# Nanobody design against ribosomal protein uS15c

The target is small ribosomal subunit protein uS15c from the Zygnematales, possibly a single domain of it. The site combines a helical surface with the C-terminal tail, and the binder is a 122-residue nanobody.

Target sequence: MIQYCLLAKHSLFFEKQGSIEAQIASLTHRVIKLSLHLKNQKKDYASQRGLRKILGKRKRLLIYLLNTNPIQYEYLIKQLGIRGPKIESV

Starting design: QVQLQESGGGLVQAGGSLRLSCAVSGSTLILKNIDWYRQAPGKQRELVASLTRGGTANYADSVKGRFTITRDNAKNTVYLQMNSLKPEDTAVYYCHALYRSPGDPTRLFRYWGQGTQVTVSS

Structure prediction before any mutation:
Amino acid sequence: MIQYCLLAKHSLFFEKQGSIEAQIASLTHRVIKLSLHLKNQKKDYASQRGLRKILGKRKRLLIYLLNTNPIQYEYLIKQLGIRGPKIESV
Amino acid sequence: QVQLQESGGGLVQAGGSLRLSCAVSGSTLILKNIDWYRQAPGKQRELVASLTRGGTANYADSVKGRFTITRDNAKNTVYLQMNSLKPEDTAVYYCHALYRSPGDPTRLFRYWGQGTQVTVSS
């Protein structure tokens, strides 16, 4: 309940301040809902495909934000409680 | 192979200025986002300034208006001009490069420099 309310607030705020942040917040909300659904419906292959597509779209948006505004990227992932895409150290 | 070498750190009085340099060798600077991080004793490393491949600069709120990041592609060097320095700016400053793999743009690579100490006395 509290986590859902916080995500909904973040999604509304980001939609007013910038479209990419709002899209990432919305996709994160959908990831949470689909992940909970699939915990108890493990053979729902359509939802598994949907989750994979949403994760892929969120990853691409996160990479775009990281490359265009790393300052805002770090703020967003902290606020949403997510890990960003893997970055390989050389 | 890729190396980042910081220079320009030192001791400076509050209100003073320093310019840090990050020389890049072993690969092309043009293909990388270049950032400056800093780490004060006992704190986590934090991003203070970023410069995208396309030339867009962004700054942490704590340094906005005082720090300026620029690049000189001919010299393969990125600069951090730090003005109006405060004791809280005391830290080791690290140059950092981030780029996407040419073969797979979802693969990200990073490189760190060795760091340069900046000490701001009151």

Every structure and effect here comes from computational prediction, and none is measured. Numbering runs sequentially along each chain, not by an antibody scheme.

At the start, the binder's CDR3 pairs backbone to backbone with the target's tail at E88 and V90, while its side chains cover I63, L66 and I87. CDR1 meets target N67, CDR2 lies over T68 to I71, and framework residues Y37 and L47 reach E74. Mutations always refer to the binder.

## Round 1: S50R and T106I

For the S50R and T106I variant, predicted affinity declines sharply. In the running best, S50 in CDR2 rests against target P70 and T106 in CDR3 against I63. The variant has no reliable pose. Arginine may be too large for the space beside P70, though the isoleucine cannot be cleared.

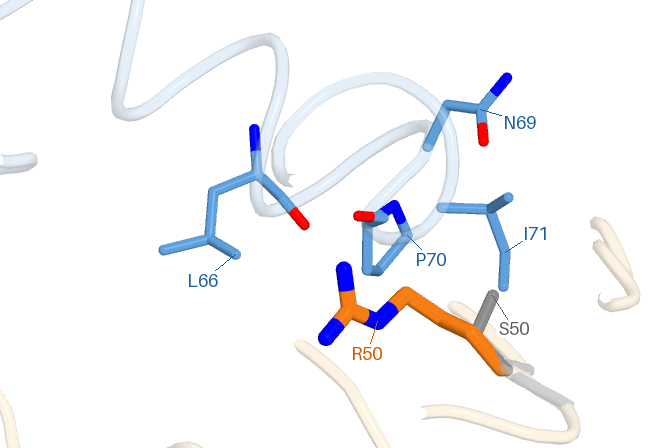
S50R is overlaid on the earlier pose near target N69, P70 and I71, with the old side chain gray, the new one orange and the target blue. Each close-up shows one of several predicted models, with close polar atoms joined by dashes; the description keeps to bonds found in a majority of the models.

## Round 2: S50F and L108P

When it comes to S50F and L108P, modelled binding gets worse, and the pose becomes uncertain. CDR3's L108 normally touches target I63, P85 and I87 and pairs with the E88 backbone. Proline lacks an amide hydrogen and could disrupt that pairing, while phenylalanine again puts bulk beside P70.

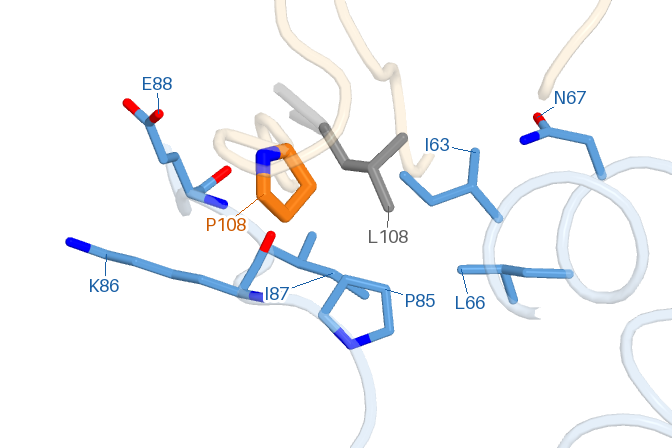
L108P is overlaid on the earlier pose among target I63, I87 and E88.

## Round 3: P105W and F109Y

The predicted affinity of the P105W and F109Y variant, set against the running best, comes out far behind. In CDR3, P105 only grazes target I63, while F109 lies against E88 and V90. With no dependable pose, the cause is open: trading proline for tryptophan could reshape the loop, whereas tyrosine adds only a hydroxyl.

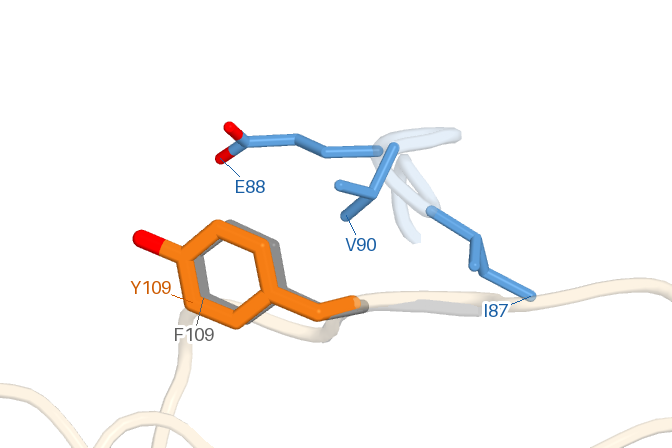
F109Y is placed on the earlier pose beside target I87, E88 and V90.

## Round 4: N33D, Y59Q and R110Q

Owing to N33D, Y59Q and R110Q, the modelled complex weakens greatly, and its arrangement is unresolved. N33 in CDR1 hydrogen-bonds to target N67, including its backbone, and aspartate cannot donate such bonds. R110 in CDR3 lies on I87 and S89 and pairs with the tail's backbone, so its replacement may also matter. Y59 in CDR2 only brushes I71.

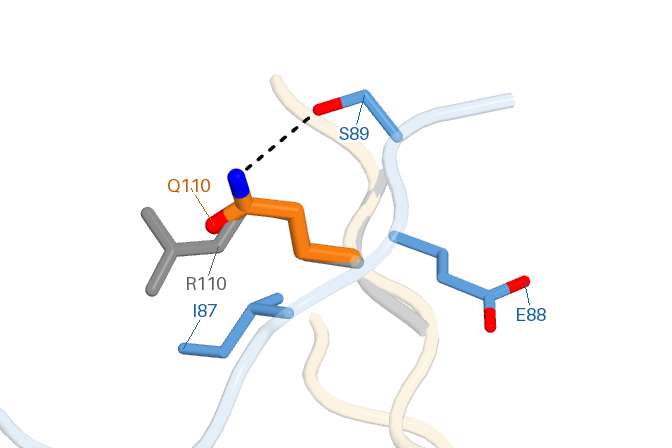
R110Q is shown with target I87, E88 and S89.

## Round 5: N33D and L108F

The binder bearing N33D and L108F is predicted to engage the target far less tightly than the running best does. No clear pose emerges. N33D recurs, adding suspicion that target N67 needs a donor there, but phenylalanine could also crowd the space between I63 and I87.

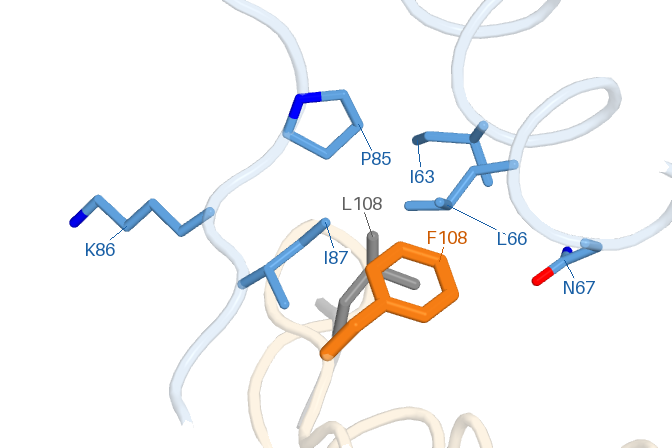
L108F is shown among target I63, L66, N67 and I87.

## Round 6: K32M and Y111K

K32M and Y111K together strengthen predicted binding, and both are carried forward. In CDR3, K111 keeps tyrosine's contact with target V90 and adds a hydrogen bond to its backbone. V90 ends the chain shown, so lysine may suit the terminal carboxylate. Position 32 in CDR1 has no steady contact either way, and binder L108 loses P85. Neither mutation is tested alone.

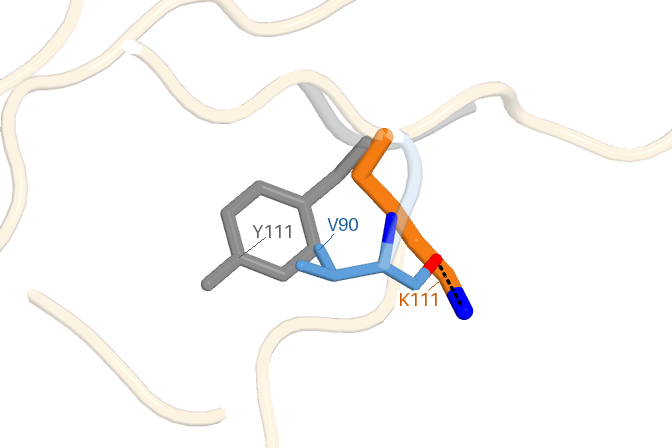
Y111K is shown beside target V90.

## Round 7: N58I, L98Y and K111I

For the N58I, L98Y and K111I variant, computed affinity declines steeply, with no trustworthy pose. CDR2's N58 touches target I71 in the running best, and CDR3's L98 sits on L66 and I87. Tyrosine may overfill that hydrophobic patch, and isoleucine at 111 cannot supply lysine's side-chain hydrogen bond to V90.

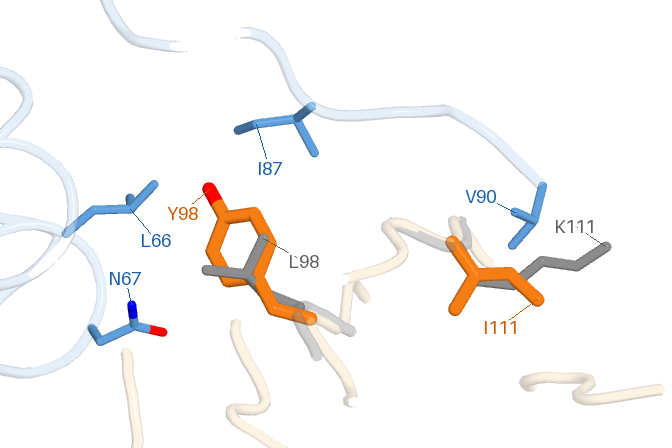
L98Y and K111I are overlaid on the earlier pose near target L66, I87 and V90.

## Round 8: L98R, R107G and R110L

Now, with L98R, R107G and R110L, predicted binding gets much worse. The pose is indeterminate, but each CDR3 mutation has a plausible cost. Arginine brings charge to target L66 and I87, glycine gives up the salt bridge to E88, and leucine replaces a long basic side chain along the tail.

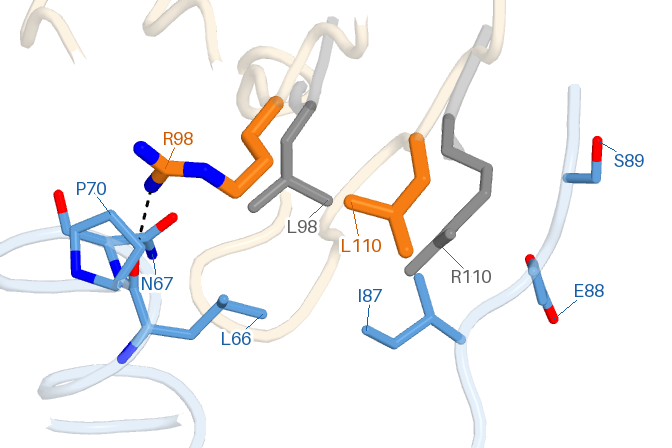
R110L and L98R are shown with target L66, I87, E88 and S89.

## Round 9: T52H, Y59V and Y99G

The expected affinity of the T52H, Y59V and Y99G variant comes out behind the running best. In CDR2, H52 still touches target T68 and V59 still skims I71, while G99 in CDR3 drops a faint contact with V90. Binder N58 loses I71, but N33 and T106 gain contacts, so the interface offers no clear explanation.

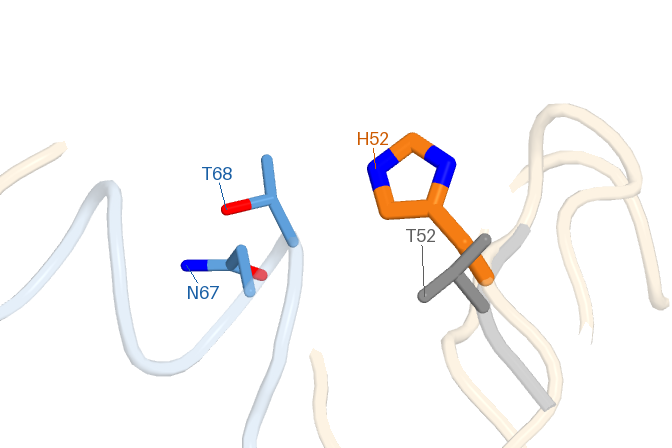
T52H is shown beside target N67 and T68.

## Round 10: T28S and T52N

Owing to T28S and T52N, the complex is predicted to strengthen, and this becomes the running best. N52 stays against target T68 and adds a hydrogen bond to its backbone, plausibly because the amide reaches farther than threonine's hydroxyl. Binder N33 also settles against N67, and N58 against N69. Position 28 in CDR1 makes no lasting contact, though an indirect effect is possible.

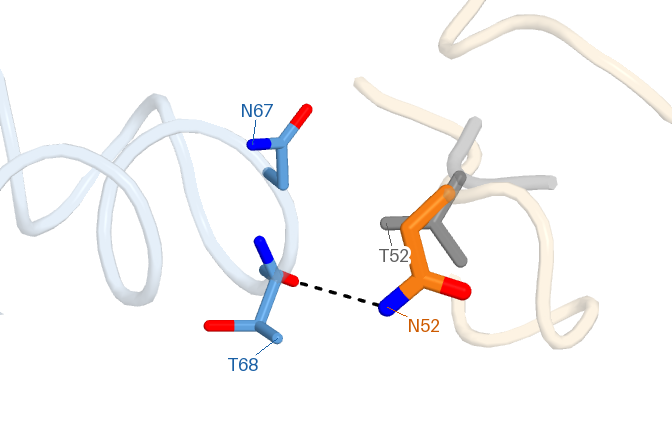
T52N is shown beside target N67 and T68.

## Round 11: N52H and Y59V

The binder bearing N52H and Y59V is expected to engage the target much less tightly than the running best does. H52 gives up both its packing and its hydrogen bond at target T68 and touches N67 instead, while binder N58 loses N69. The ring may fit this turn poorly, but Y59V accompanies it both times and could share the blame.

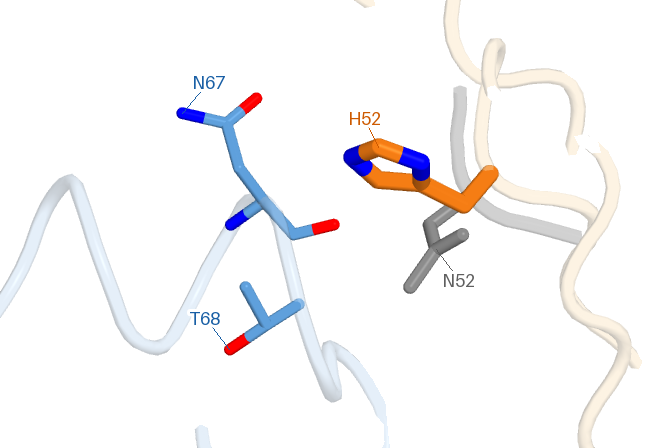
N52H is shown next to target N67 and T68.

## Round 12: N33H and D35E

N33H and D35E greatly weaken modelled binding, leaving no credible pose. In the running best, N33 bonds to the backbone of target N67, and nearby D35 only grazes P70. Both CDR1 replacements are larger, so crowding is a reasonable guess.

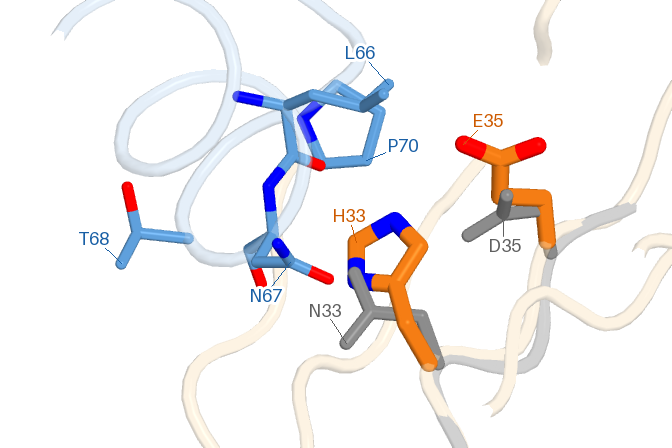
N33H and D35E are placed on the earlier pose near target N67, T68 and P70.

## Round 13: L29G, I30T and L108Q

For the L29G, I30T and L108Q variant, predicted affinity improves, and all three are kept. Q108 preserves leucine's contacts with target I63, I87 and the E88 backbone, and its amide adds a hydrogen bond to N67. Positions 29 and 30 make no steady contact but may reshape CDR1: M32 now touches N67, and N33 bonds to that residue's side chain instead of its backbone. Binder T106 also reaches K59.

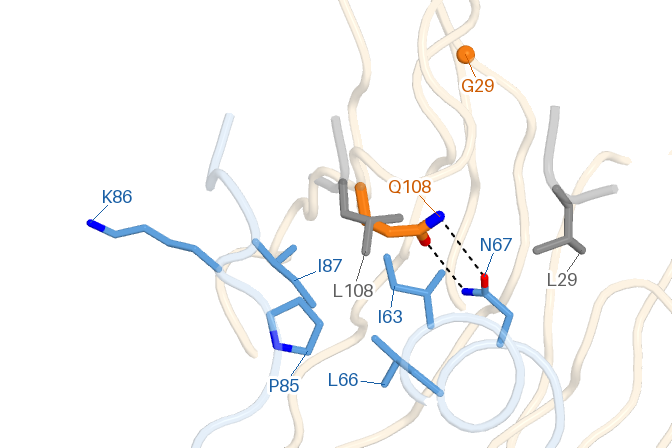
L108Q and L29G are shown with target I63, N67 and I87.

## Round 14: D35F and R110M

When it comes to D35F and R110M, computed binding gets far worse, and the binder cannot be placed reliably. Phenylalanine may crowd target P70. Methionine keeps much of arginine's length along I87 and S89 but loses its charge, as glutamine and leucine did, each time alongside other mutations.

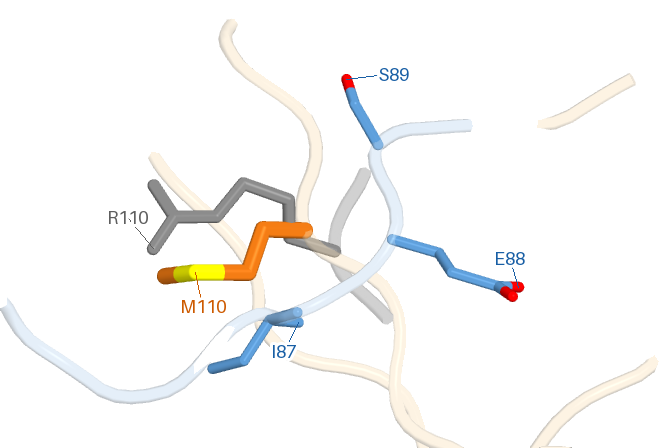
R110M is shown with target I87, E88 and S89.

## Round 15: N52T and Q108L

The predicted affinity of the N52T and Q108L variant comes out behind the running best. Both reversions keep their packing, but T52 loses the hydrogen bond to target T68 and L108 the one to N67. Binder N33 loses its hold on N67 too. New contacts from M32 to L66 and N58 to I71 apparently do not compensate.

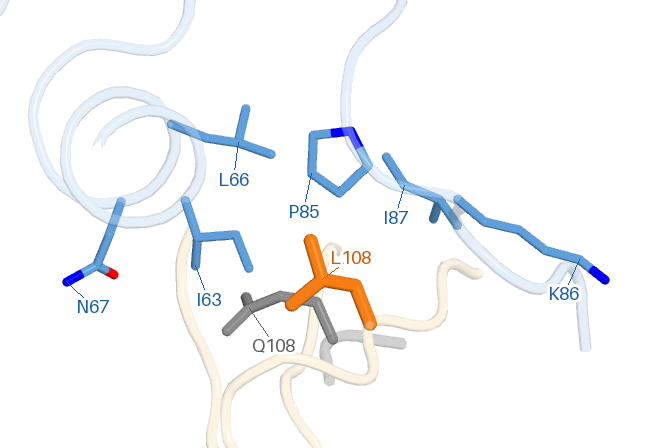
Q108L is shown among target I63, N67 and I87.

## Round 16: N52I and N58L

Owing to N52I and N58L, the modelled complex weakens markedly. Both side chains keep their partners, target T68 and N69, and add contact with P70. However, the T68 hydrogen bond disappears, binder N33 no longer rests on N67, and T106 loses K59. Extra hydrophobic contact seems a poor substitute for amides at this polar turn.

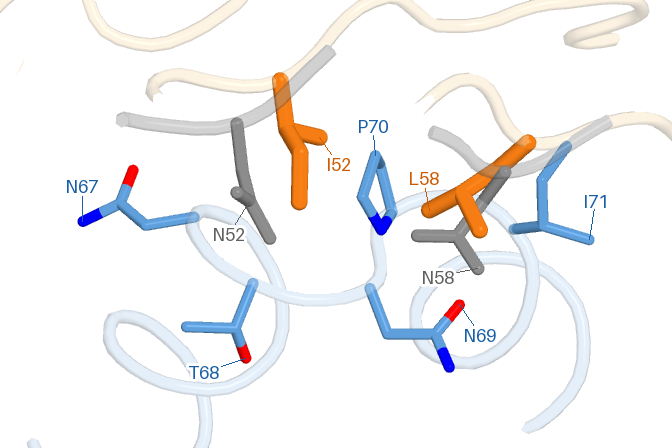
N58L and N52I are shown along target T68, N69 and P70.

## Round 17: T106Q and R110K

The binder bearing T106Q and R110K is predicted to engage the target about as tightly as the running best does, and is not adopted. Position 106 shifts from target K59 and R60 to R60 and I63. K110 retains arginine's packing and backbone pairing, consistent with a preference for a long basic residue. Binder N33 regains the N67 backbone, while L98 loses I87.

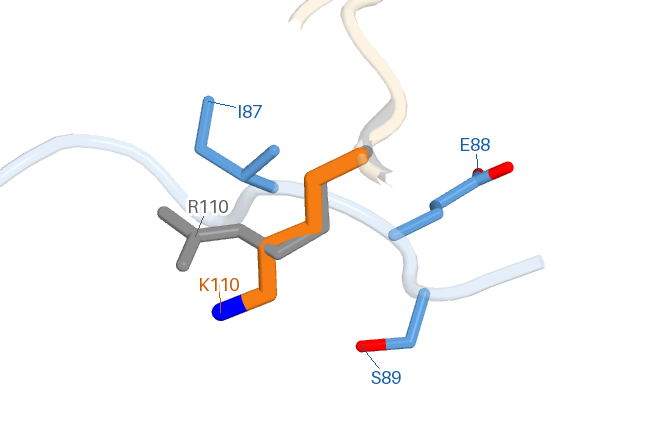
R110K is shown with target I87, E88 and S89.

## Round 18: Q108L and F109Y

Q108L and F109Y leave predicted binding essentially unchanged, so the running best stands. Y109 lies on target E88 and V90 as phenylalanine did, which points toward P105W in round 3. L108 loses its bond to N67 and N52 its bond to T68, perhaps offset by M32 reaching I63 and L66 and N33 bonding to the N67 backbone. Neither lost bond appears indispensable.

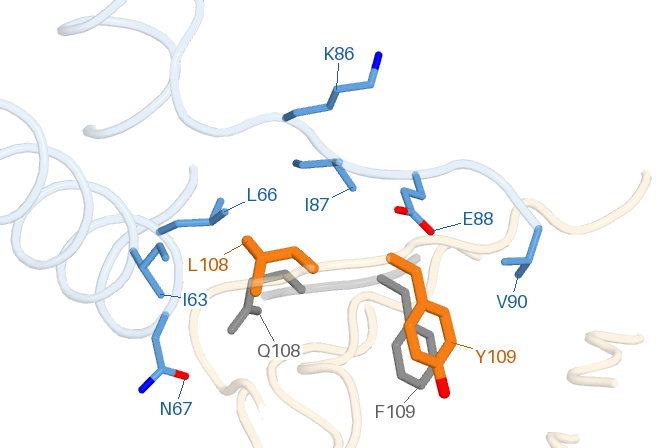
Q108L and F109Y are shown with target I63, N67, E88 and V90.

## What the predictions favor

The best design comes from round 13 and carries T28S, L29G, I30T, K32M, T52N, L108Q and Y111K. Its interface is confidently modelled, and its predicted binding is far better than the starting design's.

Final design: QVQLQESGGGLVQAGGSLRLSCAVSGSSGTLMNIDWYRQAPGKQRELVASLNRGGTANYADSVKGRFTITRDNAKNTVYLQMNSLKPEDTAVYYCHALYRSPGDPTRQFRKWGQGTQVTVSS

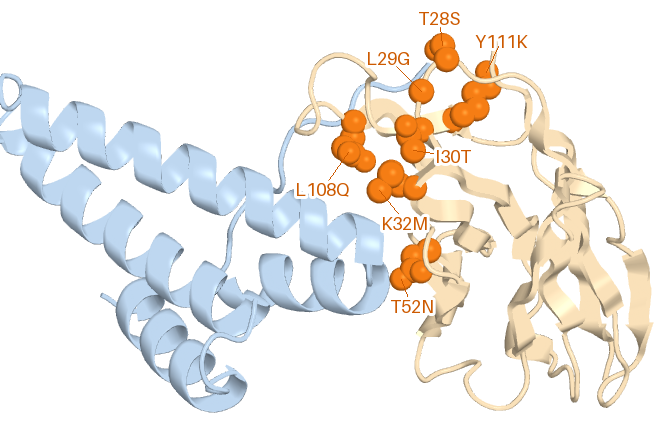
The final complex shows the target in pale blue, the binder in pale orange and the mutated side chains as orange spheres.

Because mutations always came in groups, individual preferences are inferences. Along the target's tail, the predictions favor backbone pairing through binder positions 108 and 110, R107 opposite E88, phenylalanine or tyrosine at 109, arginine or lysine at 110, and lysine at 111. The K111 hydrogen bond does not persist in the final model, although its contact with V90 does.

The hydrophobic patch of target I63, L66 and I87 suits leucine at binder 98 and glutamine or leucine at 108. The turn from N67 to N69 favors asparagines at binder 33, 52 and 58, with M32 alongside. Framework Y37 and L47, never varied, hold E74 and the surface around P70.

The predictions argue against bulk at binder 33, 35, 50 and 98, aspartate at 33, histidine or isoleucine at 52, hydrophobic residues at 58, tryptophan at 105, proline or phenylalanine at 108, and loss of positive charge along the tail.